# Substitutions in a nanobody against a bacterial endonuclease

The target is a bacterial endonuclease, or possibly one domain of it: MHSYFVYIVSSRSRNLYTGVTNDLERRISQHKRGLVPGFTKHYRIHRLVYYEEFGDVRAAIEREKQVKHWNRQKRLALIEAQNPTWKDLTEFLFPKFKRTD

The starting nanobody, numbered sequentially rather than by an antibody scheme: QVQLVESGGGVVQAGGSLRLSCAASGSLSSYGLLAWYRQAPGNVRRLVAAISSRSGSANYEDSVRGRFTISRDNAENTVSLQMNSLKPEDTAIYYCNVMGGYGSSRGPGSSWGQGTQVTVSS

Folding the sequences together gives this model.
């Protein structure tokens, strides 16, 4: 069984990037280390603020396309419905990022 | 879309305890994170605690760390929030929710319940 993820990362000023990957932890680590060239590296867009999991790659790709075509307000609404304070979800999902206290 | 029902709120004196419970209409194991949020008057809804459905690891907002414990019960299909040493600033409507569920699309705001009121008097 394979998992695919559609995700949204954010800068502190809420510049957004939507992506798709089959390995969310590795991809977010790459974003945080500045290893994904282009827009997200330039604007330091690396805080994971939203994600969805899929078992089917075609469904994930279609969802990524759908979300990328939304205007900003619709993407903000999607994020805020589940993450209204814009927490970086990385530490909740992946043990190596978990806070120890 | 899963339906969530919060319970266990009430009025309590500062220093007291409450245990919140969240029942779900569908399997909570289908979601990556199970979470409790709260909304104080005049504020946005904020994440208070979350637990990974896979690893069982929990994380907390700094203001509640050490006082609140999130836990889940797979057999009962519930998630709970034990709240100890309550303070007036914990007064809020508390909501449970889920993140990272399987699906081809998600709309904004679709899984919230009515919440349960917690009031901590001094």
């Amino acid at each position: 069984m394979h998992s695919y993820f559609v995700y949204i990362v954010s800068s502190r000023s809420r510049n957004l990037y939507t992506g798709v990957t089959n390995d969310l932890e590795r991809r977010i680590s790459q974003h945080k280390r500045g290893l994904v060239p282009g827009f997200t590296k330039h604007y330091r867009i690396h805080r994971l603020v939203y994600y969805e999991e899929f078992g089917d790659v075609r469904a994930a790709i279609e969802r990524e396309k759908q979300v990328k075509h939304w205007n900003r307000q619709k993407r903000l609404a999607l994020i805020e419905a589940q993450n209204p304070t814009w927490k970086d979800l990385t530490e909740f999902l992946f043990p190596k990022f978990k806070r120890t206290d | 879309q899963v339906q969530l029902v919060e319970s266990g709120g009430g009025v309590v004196q500062a220093g007291g305890s409450l245990r919140l419970s969240c029942a779900a209409s569908g399997s909570l194991s289908s979601y990556g994170l199970l979470a409790w949020y709260r909304q104080a008057p005049g504020n946005v809804r904020r994440l208070v605690a979350a637990i990974s459905s896979r690893s069982g690891s929990a994380n907390y907002e700094d203001s509640v760390r050490g006082r609140f414990t999130i836990s889940r019960d797979n057999a009962e299909n519930t998630v709970s929030l034990q709240m100890n040493s309550l303070k007036p600033e914990d007064t809020a409507i508390y909501y449970c929710n889920v993140m990272g569920g399987y699906g081809s699309s998600r709309g904004p705001g679709s899984s919230w319940g009515q919440g349960t009121q917690v009031t901590v008097s001094s």

All structures and outcomes here are a model's predictions of the interface, and none is a laboratory measurement.

## Step 1: S57Y/S104G

Binder S57, in CDR2, only grazes target K98, and S104, in CDR3, lies lightly against target F54, A59 and R63. The pair of substitutions ranks far higher than the start and becomes the parent sequence.

Y57 packs against target F92, L93, F94 and P95 and hydrogen-bonds to the E91 backbone. G104 merely brushes target F54, while binder E61 gains a salt bridge to target K87 and binder Y102 now packs on target F54 and G55. Tyrosine plausibly suits this site because its ring covers a nonpolar patch while its hydroxyl can meet a polar backbone. The glycine may also contribute by freeing the loop.

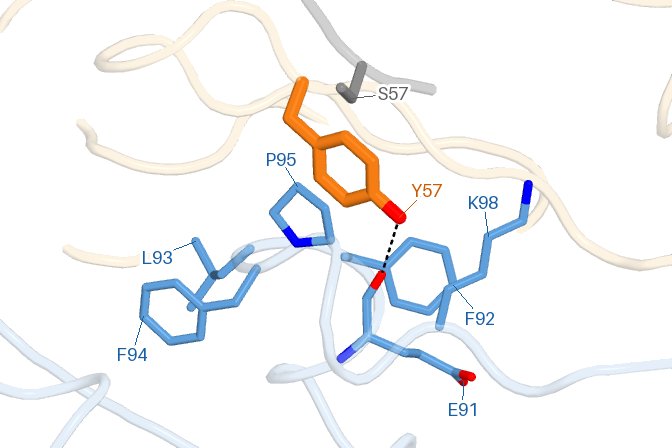
S57Y beside target E91–P95 and K98, with the old side chain gray, the new one orange and target residues blue. Here and below, any dashes link polar atoms that lie close in one sampled model; the discussion ignores those that don't recur across predictions.

## Step 2: Y57I/G103Q

Binder Y57 covers target F92–P95, and G103, in CDR3, pairs backbone to backbone with target E53. This variant ranks far lower, so the parent sequence stands.

I57 packs only on target P95. Q103 rests against target E52 without the E53 backbone bond, and binder G100 loses its bond to target Y51. Isoleucine is probably too short to replace the ring, and the pairing of CDR3 with the target's strands weakens as well.

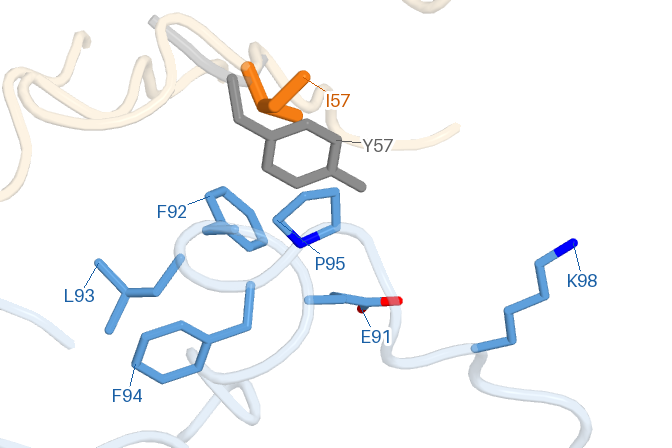
Y57I with target E91–P95 and K98.

## Step 3: Y57I/Y102R

The same substitution at binder Y57 now accompanies one at Y102, a CDR3 residue lying on target E53, F54 and G55. Predicted binding is reduced, and neither is kept.

R102 makes a salt bridge with target E53, a natural match of charges. I57 reaches target P95 and K98 but leaves E91–F94, which seems the likelier source of the loss.

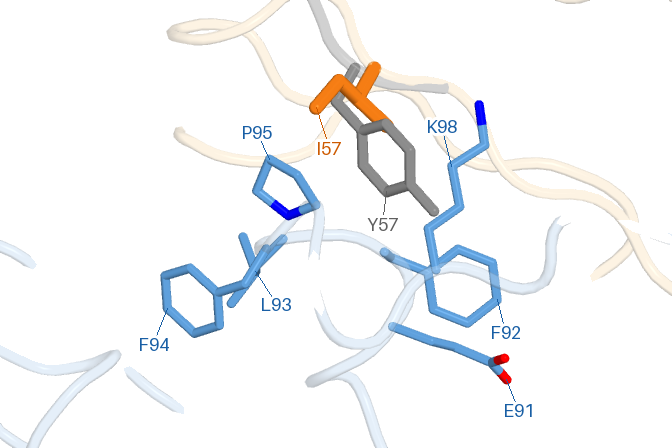
Y57I alongside target E91–P95 and K98.

## Step 4: L33R/G101S

Binder L33, in CDR1, packs on target F92 and L93, while G101, in CDR3, shares a backbone hydrogen bond with target E53. The change is computed to be strongly unfavorable and is discarded.

The model finds no reliable placement for the binder, so new contacts cannot be read. Burying a charge against phenylalanine and leucine would be costly, and serine may restrict a backbone shape that glycine allows.

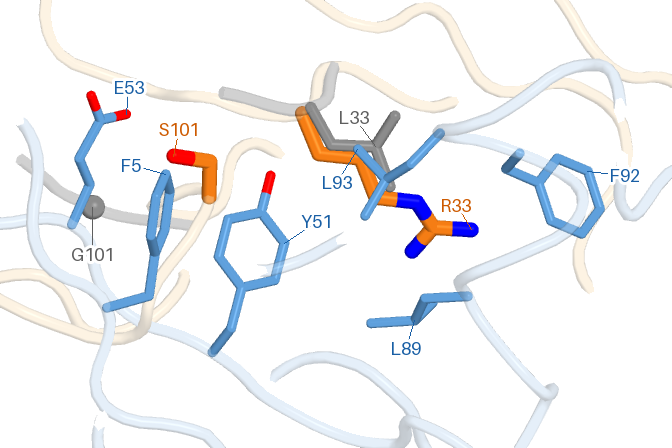
L33R/G101S laid onto the parent's pose, with target F5, Y51, E53, L89, F92 and L93.

## Step 5: N59D/N97Y

Binder N59, in CDR2, hydrogen-bonds to the target E91 backbone and packs on F92. N97, in CDR3, only skims target A81 and Q82. The variant falls far below the parent sequence, which is retained.

Again the pose is uncertain. Aspartate lacks asparagine's side-chain hydrogen-bond donor and brings negative charge near target E91, while tyrosine may be too bulky at position 97. Either could be responsible.

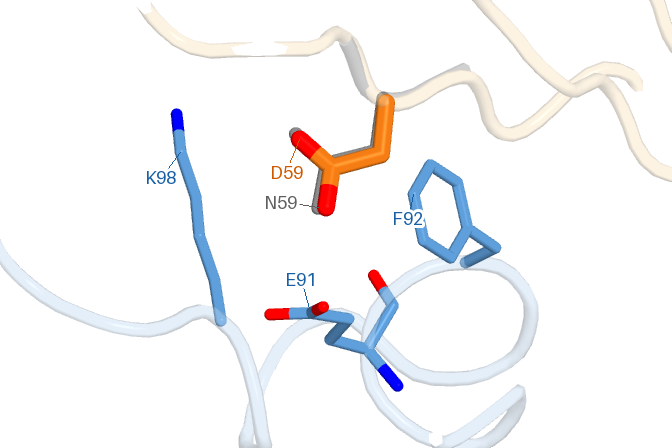
N59D laid onto the parent's pose, near target E91, F92 and K98.

## Step 6: R54S/G109A

Binder R54, in CDR2, forms a salt bridge with target E53, and G109, in CDR3, lightly touches target A81. This pair ranks lower and is dropped.

S54 has no lasting contact, A109 just brushes target Q82, and the backbone bond from binder G100 to target Y51 disappears. Losing the charge pair is a reasonable explanation, though the alanine may play a part.

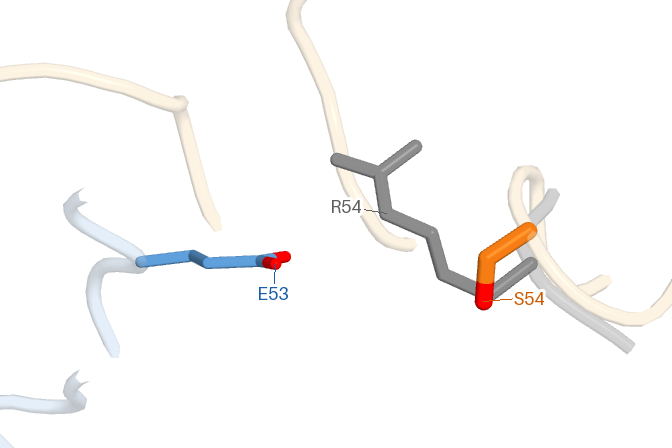
R54S with target E53.

## Step 7: Y57Q/R106W

Binder Y57 spans target E91–P95, whereas R106, in CDR3, has no consistent partner. Predicted binding is greatly reduced, leaving the parent sequence in place.

W106 finds packing on target E52 and R63, but Q57 retains only P95. A flexible polar side chain is presumably a poor cover for the nonpolar patch, and the tryptophan's added contact does not rescue the design.

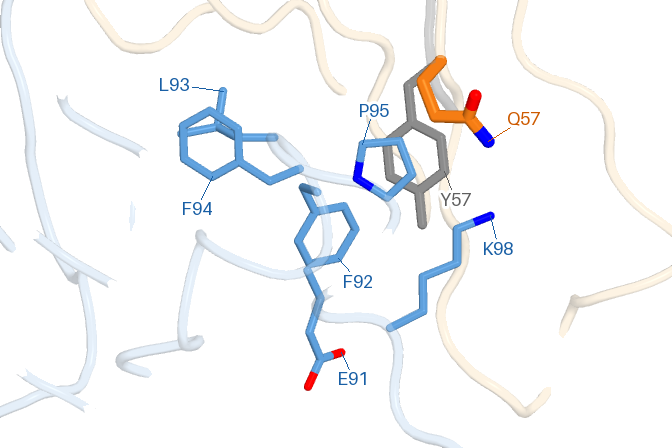
Y57Q with target E91–P95 and K98.

## Step 8: N59Q/R106S

Binder N59 bonds to the target E91 backbone, and R106 holds no stable contact. Replacing both is computed to be unfavorable, and the parent sequence continues.

S106 hydrogen-bonds to target Y50. Q59 still packs on target F92 but loses the E91 bond, as does binder Y57, and the bridge from binder E61 to target K87 goes too. Glutamine carries the same amide as asparagine on a longer arm, so reach appears to matter here.

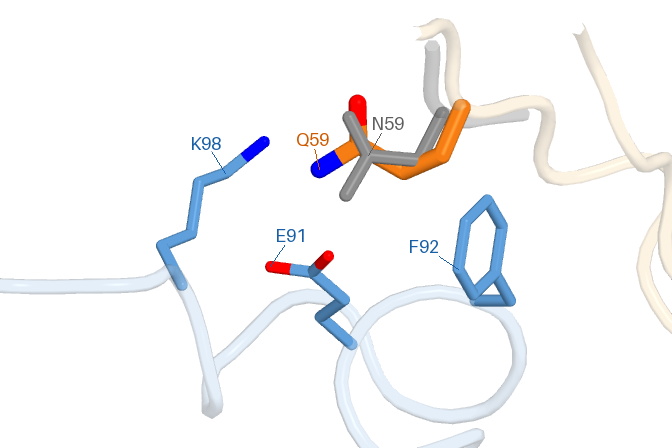
N59Q with target E91, F92 and K98.

## Step 9: R54N/Y57W

Binder R54 pairs with target E53, and Y57 lies across target E91–P95. The resulting design ranks lower and is set aside.

N54 makes no persistent contact. W57 preserves a hydrogen bond to the target E91 backbone, but packs on P95 and K98 and leaves F92–F94. A larger ring need not cover the same surface, although the missing salt bridge could equally explain the decline.

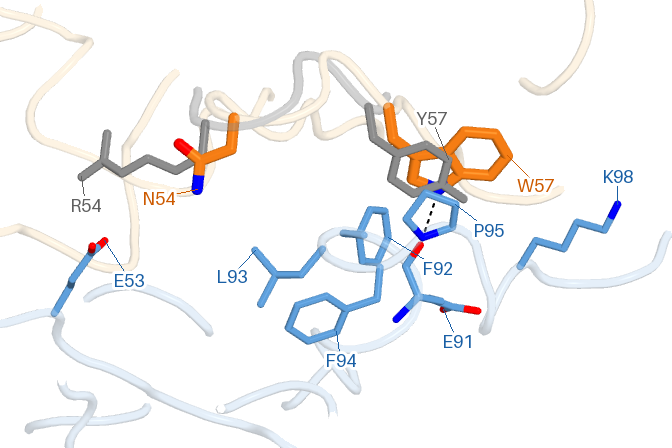
R54N/Y57W with target E53, E91–P95 and K98.

## Step 10: L33R/G100E

Binder L33 sits against target F92 and L93, and G100, in CDR3, pairs with the target Y51 backbone. The variant ranks much lower, and the parent sequence is unchanged.

No dependable pose emerges. This repeats step 4 with a different partner, strengthening the suspicion that position 33 cannot accommodate arginine. Both steps also replace a backbone-paired glycine, however, so the cause remains open.

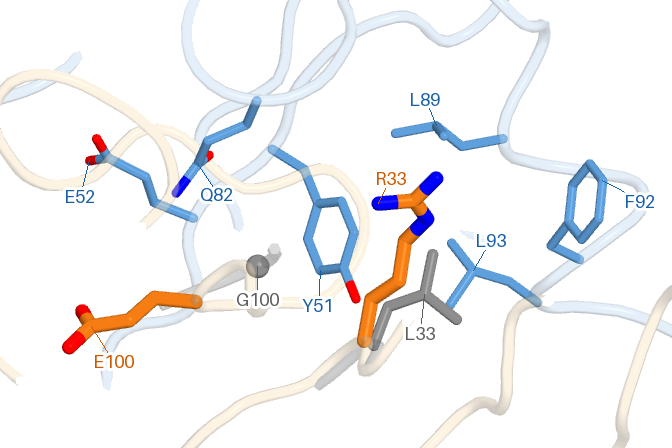
L33R/G100E laid onto the parent's pose, with target Y51, E52, Q82, L89, F92 and L93.

## Step 11: Y57S/Y102R

Binder Y57, on the target's F92–P95 patch, returns to serine, while Y102, on target E53–G55, becomes arginine. Predicted binding is reduced, so both are left behind.

R102 again bridges to target E53. S57 only grazes target F92 and K98, and binder N59 loses its bond to the target E91 backbone. The tyrosine may therefore help position its neighbor as well as supply packing.

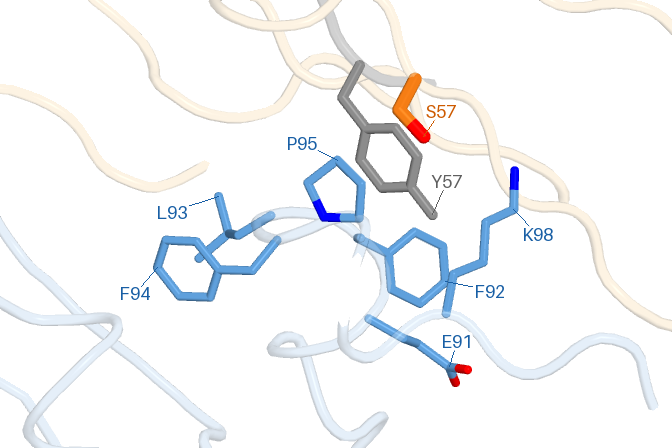
Y57S with target E91–P95 and K98.

## Step 12: Y57S/G107R

The same reversal of binder Y57 is combined with a substitution at G107, a CDR3 residue in faint contact with target Q82. This combination is computed to be strongly unfavorable and is not carried forward.

S57 again leaves the patch largely uncovered. R107 forms a salt bridge with target E52 but also approaches the positive R63. Repulsion or lost loop flexibility could explain why the drop exceeds that of step 11.

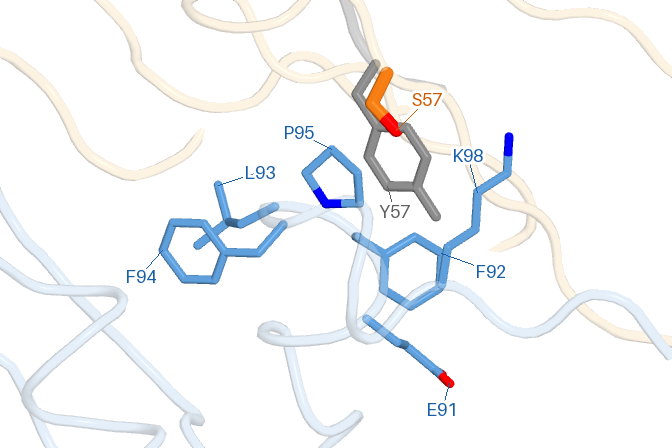
Y57S beside target E91–P95 and K98.

## Step 13: S30N/S52N

Neither binder S30, in CDR1, nor S52, in CDR2, has a steady partner on the target. Predicted binding is improved, and this variant becomes the parent sequence.

N30 remains unengaged, while N52 hydrogen-bonds to the target L93 backbone. Asparagine's longer reach probably adds a polar anchor beside the nonpolar patch, though its effect is not isolated. The bond from binder G100 to target Y51 is lost here too, so that bond alone is unlikely to explain earlier declines.

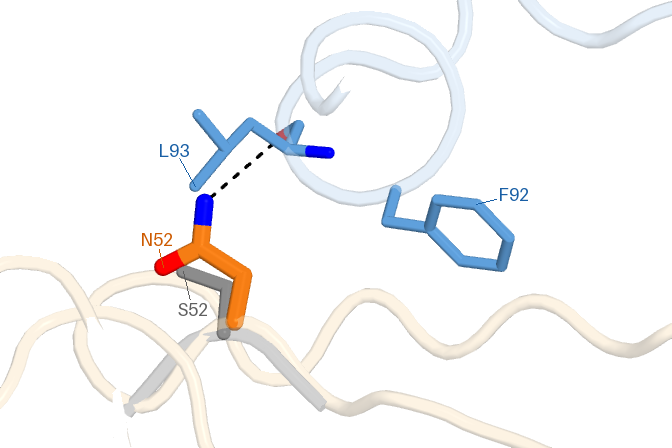
S52N with target F92 and L93.

## Step 14: N97R/G104M

Binder N97 just touches target A81, and G104 skims target E53 and F54. The design ranks far lower, and the step 13 sequence remains the parent.

The binder cannot be placed with confidence. As in step 5, a large residue at position 97 may crowd the interface, while methionine at 104 could hinder a tight turn. Light contact does not necessarily mean spare room.

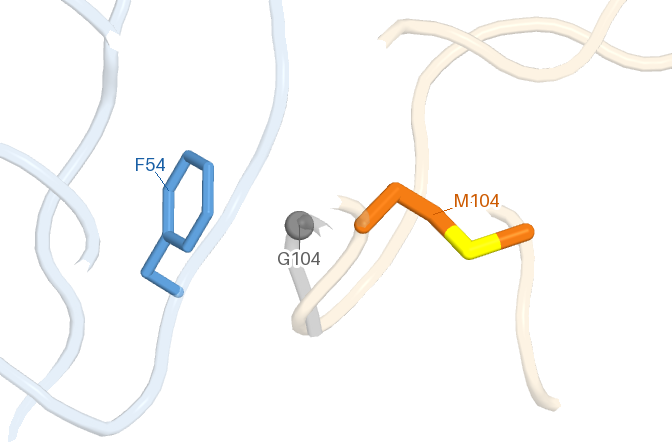
G104M with target F54.

## Step 15: G32A/G103R

Binder G32, in CDR1, lies lightly against target Y51 and L93, and G103 pairs with the target E53 backbone. Predicted binding is sharply reduced, and the pair is rejected.

A32 packs on target Y51. R103 keeps the backbone bond and packs on target F54 and R63, but this brings like charges together. Binder W112 also loses its packing on target P84. Repulsion may contribute, although the result with neutral glutamine in step 2 suggests that position 103 may simply favor glycine.

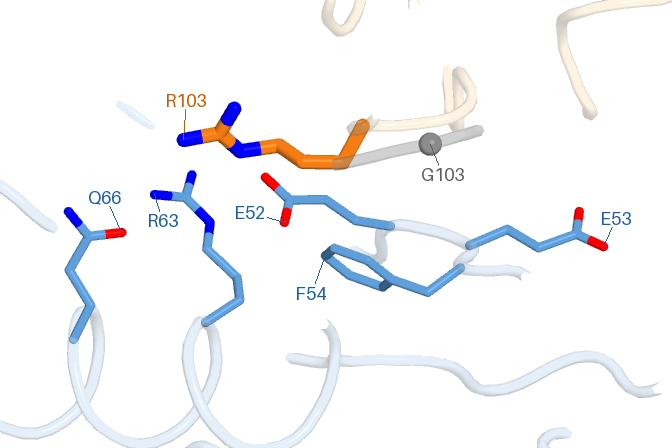
G103R with target E52, E53, F54, R63 and Q66.

## Step 16: S55T/Y102R

Binder S55, in CDR2, grazes target L93, while Y102 packs on target E53–G55. This variant ranks higher and takes over as the parent sequence.

T55 has no stable contact and R102 only brushes E53–G55, so their own contacts do not explain the gain. Elsewhere, binder L33 adds packing on target L89, N97 bonds to the target Q82 backbone in place of binder Y37, and the G104 backbone bonds to target R63. The binder may be settling slightly differently. Y102R's earlier appearances both removed Y57, which probably accounts for those declines.

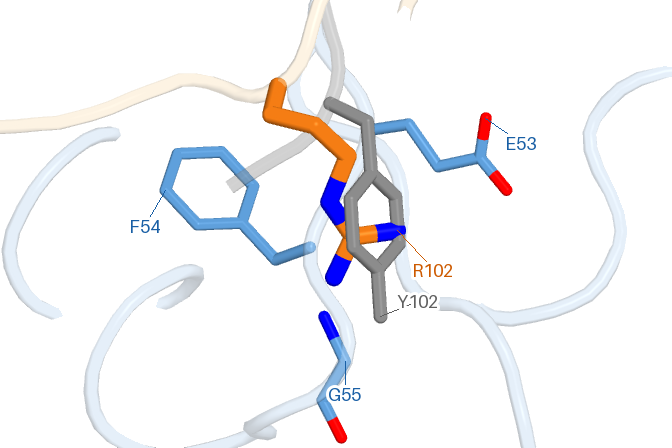
Y102R with target E53, F54 and G55.

## Step 17: L33F/P108L

Binder L33 now packs on target L89, F92 and L93, and P108, in CDR3, rests on target E52. The substitutions are computed to be highly unfavorable, so the parent sequence holds.

F33 keeps target L89 and L93 but loses F92, and L108 has no lasting contact. The backbones of binder G104 and S105 also release target R63. Position 33 may need leucine's shape as well as its nonpolar character, and proline may be bracing the loop.

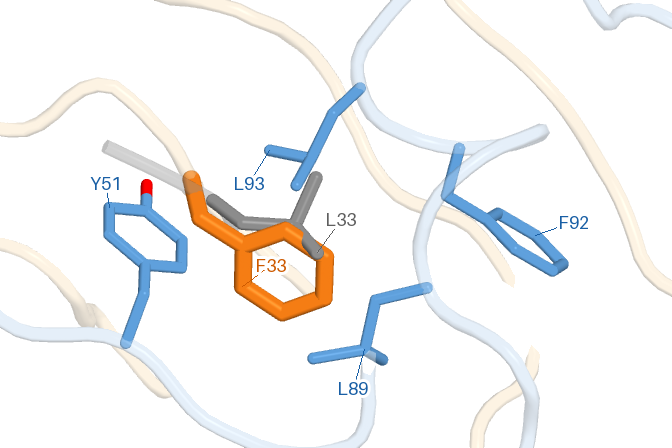
L33F with target Y51, L89, F92 and L93.

## Step 18: N59M/G100N

Binder N59 bonds to the target E91 backbone, while G100 lightly contacts target Y51, E53 and Q82. The variant ranks far lower and is not adopted.

M59 packs on target F92, but its side chain cannot donate the hydrogen bond. N100 packs on target Y51. Binder Y57 loses its bond to target E91, and binder R54 its bridge to target E53. Together with steps 5 and 8, this suggests that position 59 needs a short donor, though the lost glycine may also matter.

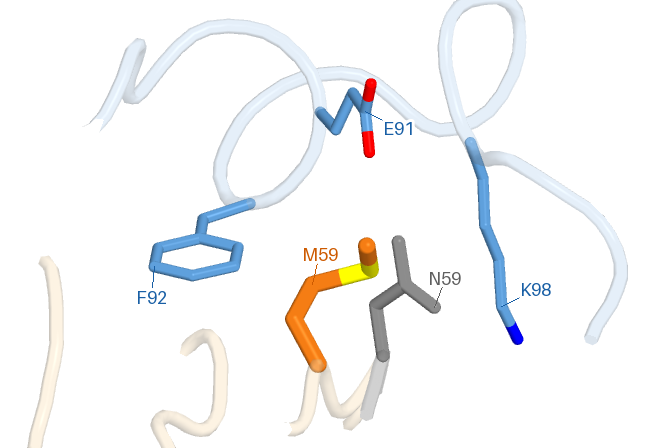
N59M with target E91, F92 and K98.

## Step 19: R54H/S105W

Binder R54 bridges to target E53, and the backbone of S105, in CDR3, hydrogen-bonds to target R63 and Q66. Predicted binding is greatly reduced, and the parent sequence is kept.

H54 offers target E53 a hydrogen bond in place of the salt bridge. W105 merely brushes target E52 and R63, and the backbone bonds from binder positions 104 and 105 vanish. The large ring probably displaces this turn, compounding the loss of charge pairing.

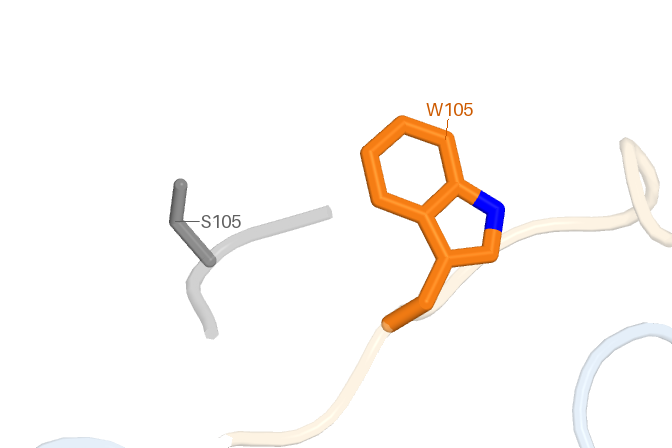
S105W with the parent binder laid onto the new pose, where no target residue is near enough to draw.

## The resulting design

The best design comes from step 16 and carries S30N/S52N/S55T/S57Y/Y102R/S104G. It ranks far higher than the start, and its interface is predicted with confidence.

Its sequence is: QVQLVESGGGVVQAGGSLRLSCAASGSLSNYGLLAWYRQAPGNVRRLVAAINSRTGYANYEDSVRGRFTISRDNAENTVSLQMNSLKPEDTAIYYCNVMGGRGGSRGPGSSWGQGTQVTVSS

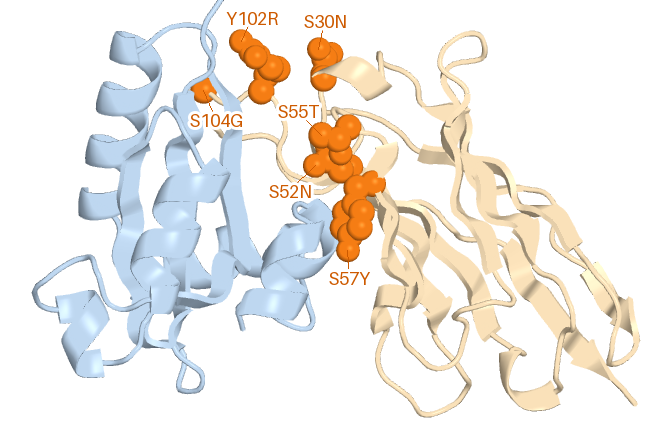
The whole final complex, with the target pale blue, the binder pale orange and side chains that differ from the start as orange spheres.

## What this target wants from a binder

The predictions favor close nonpolar cover of target L89 and F92–P95. Binder L33, L47, A50 and Y57 supply it, and every variant replacing Y57 or L33 ranks lower. Around that patch, they favor hydrogen bonds to the target backbone, from binder Y57 and N59 to E91 and from N52 to L93. Salt bridges join binder R54 to target E53 and binder E61 to target K87.

In CDR3, the predictions favor small residues that let the backbone make the contacts: binder G101 and G103 with target E53, and G104 and S105 with target R63. Binder P108 rests on target E52, while N97, M99 and W112 hold the region around target A81–P84.

The changes to avoid appear to be charge or extra bulk at binder position 33, a longer or acidic residue at 59, loss of arginine at 54, large residues at 97 and 105, and replacement of the CDR3 glycines, especially with arginine near target R63. Because the substitutions come in pairs, these preferences are inferences, firmest where one position gives the same result with different partners.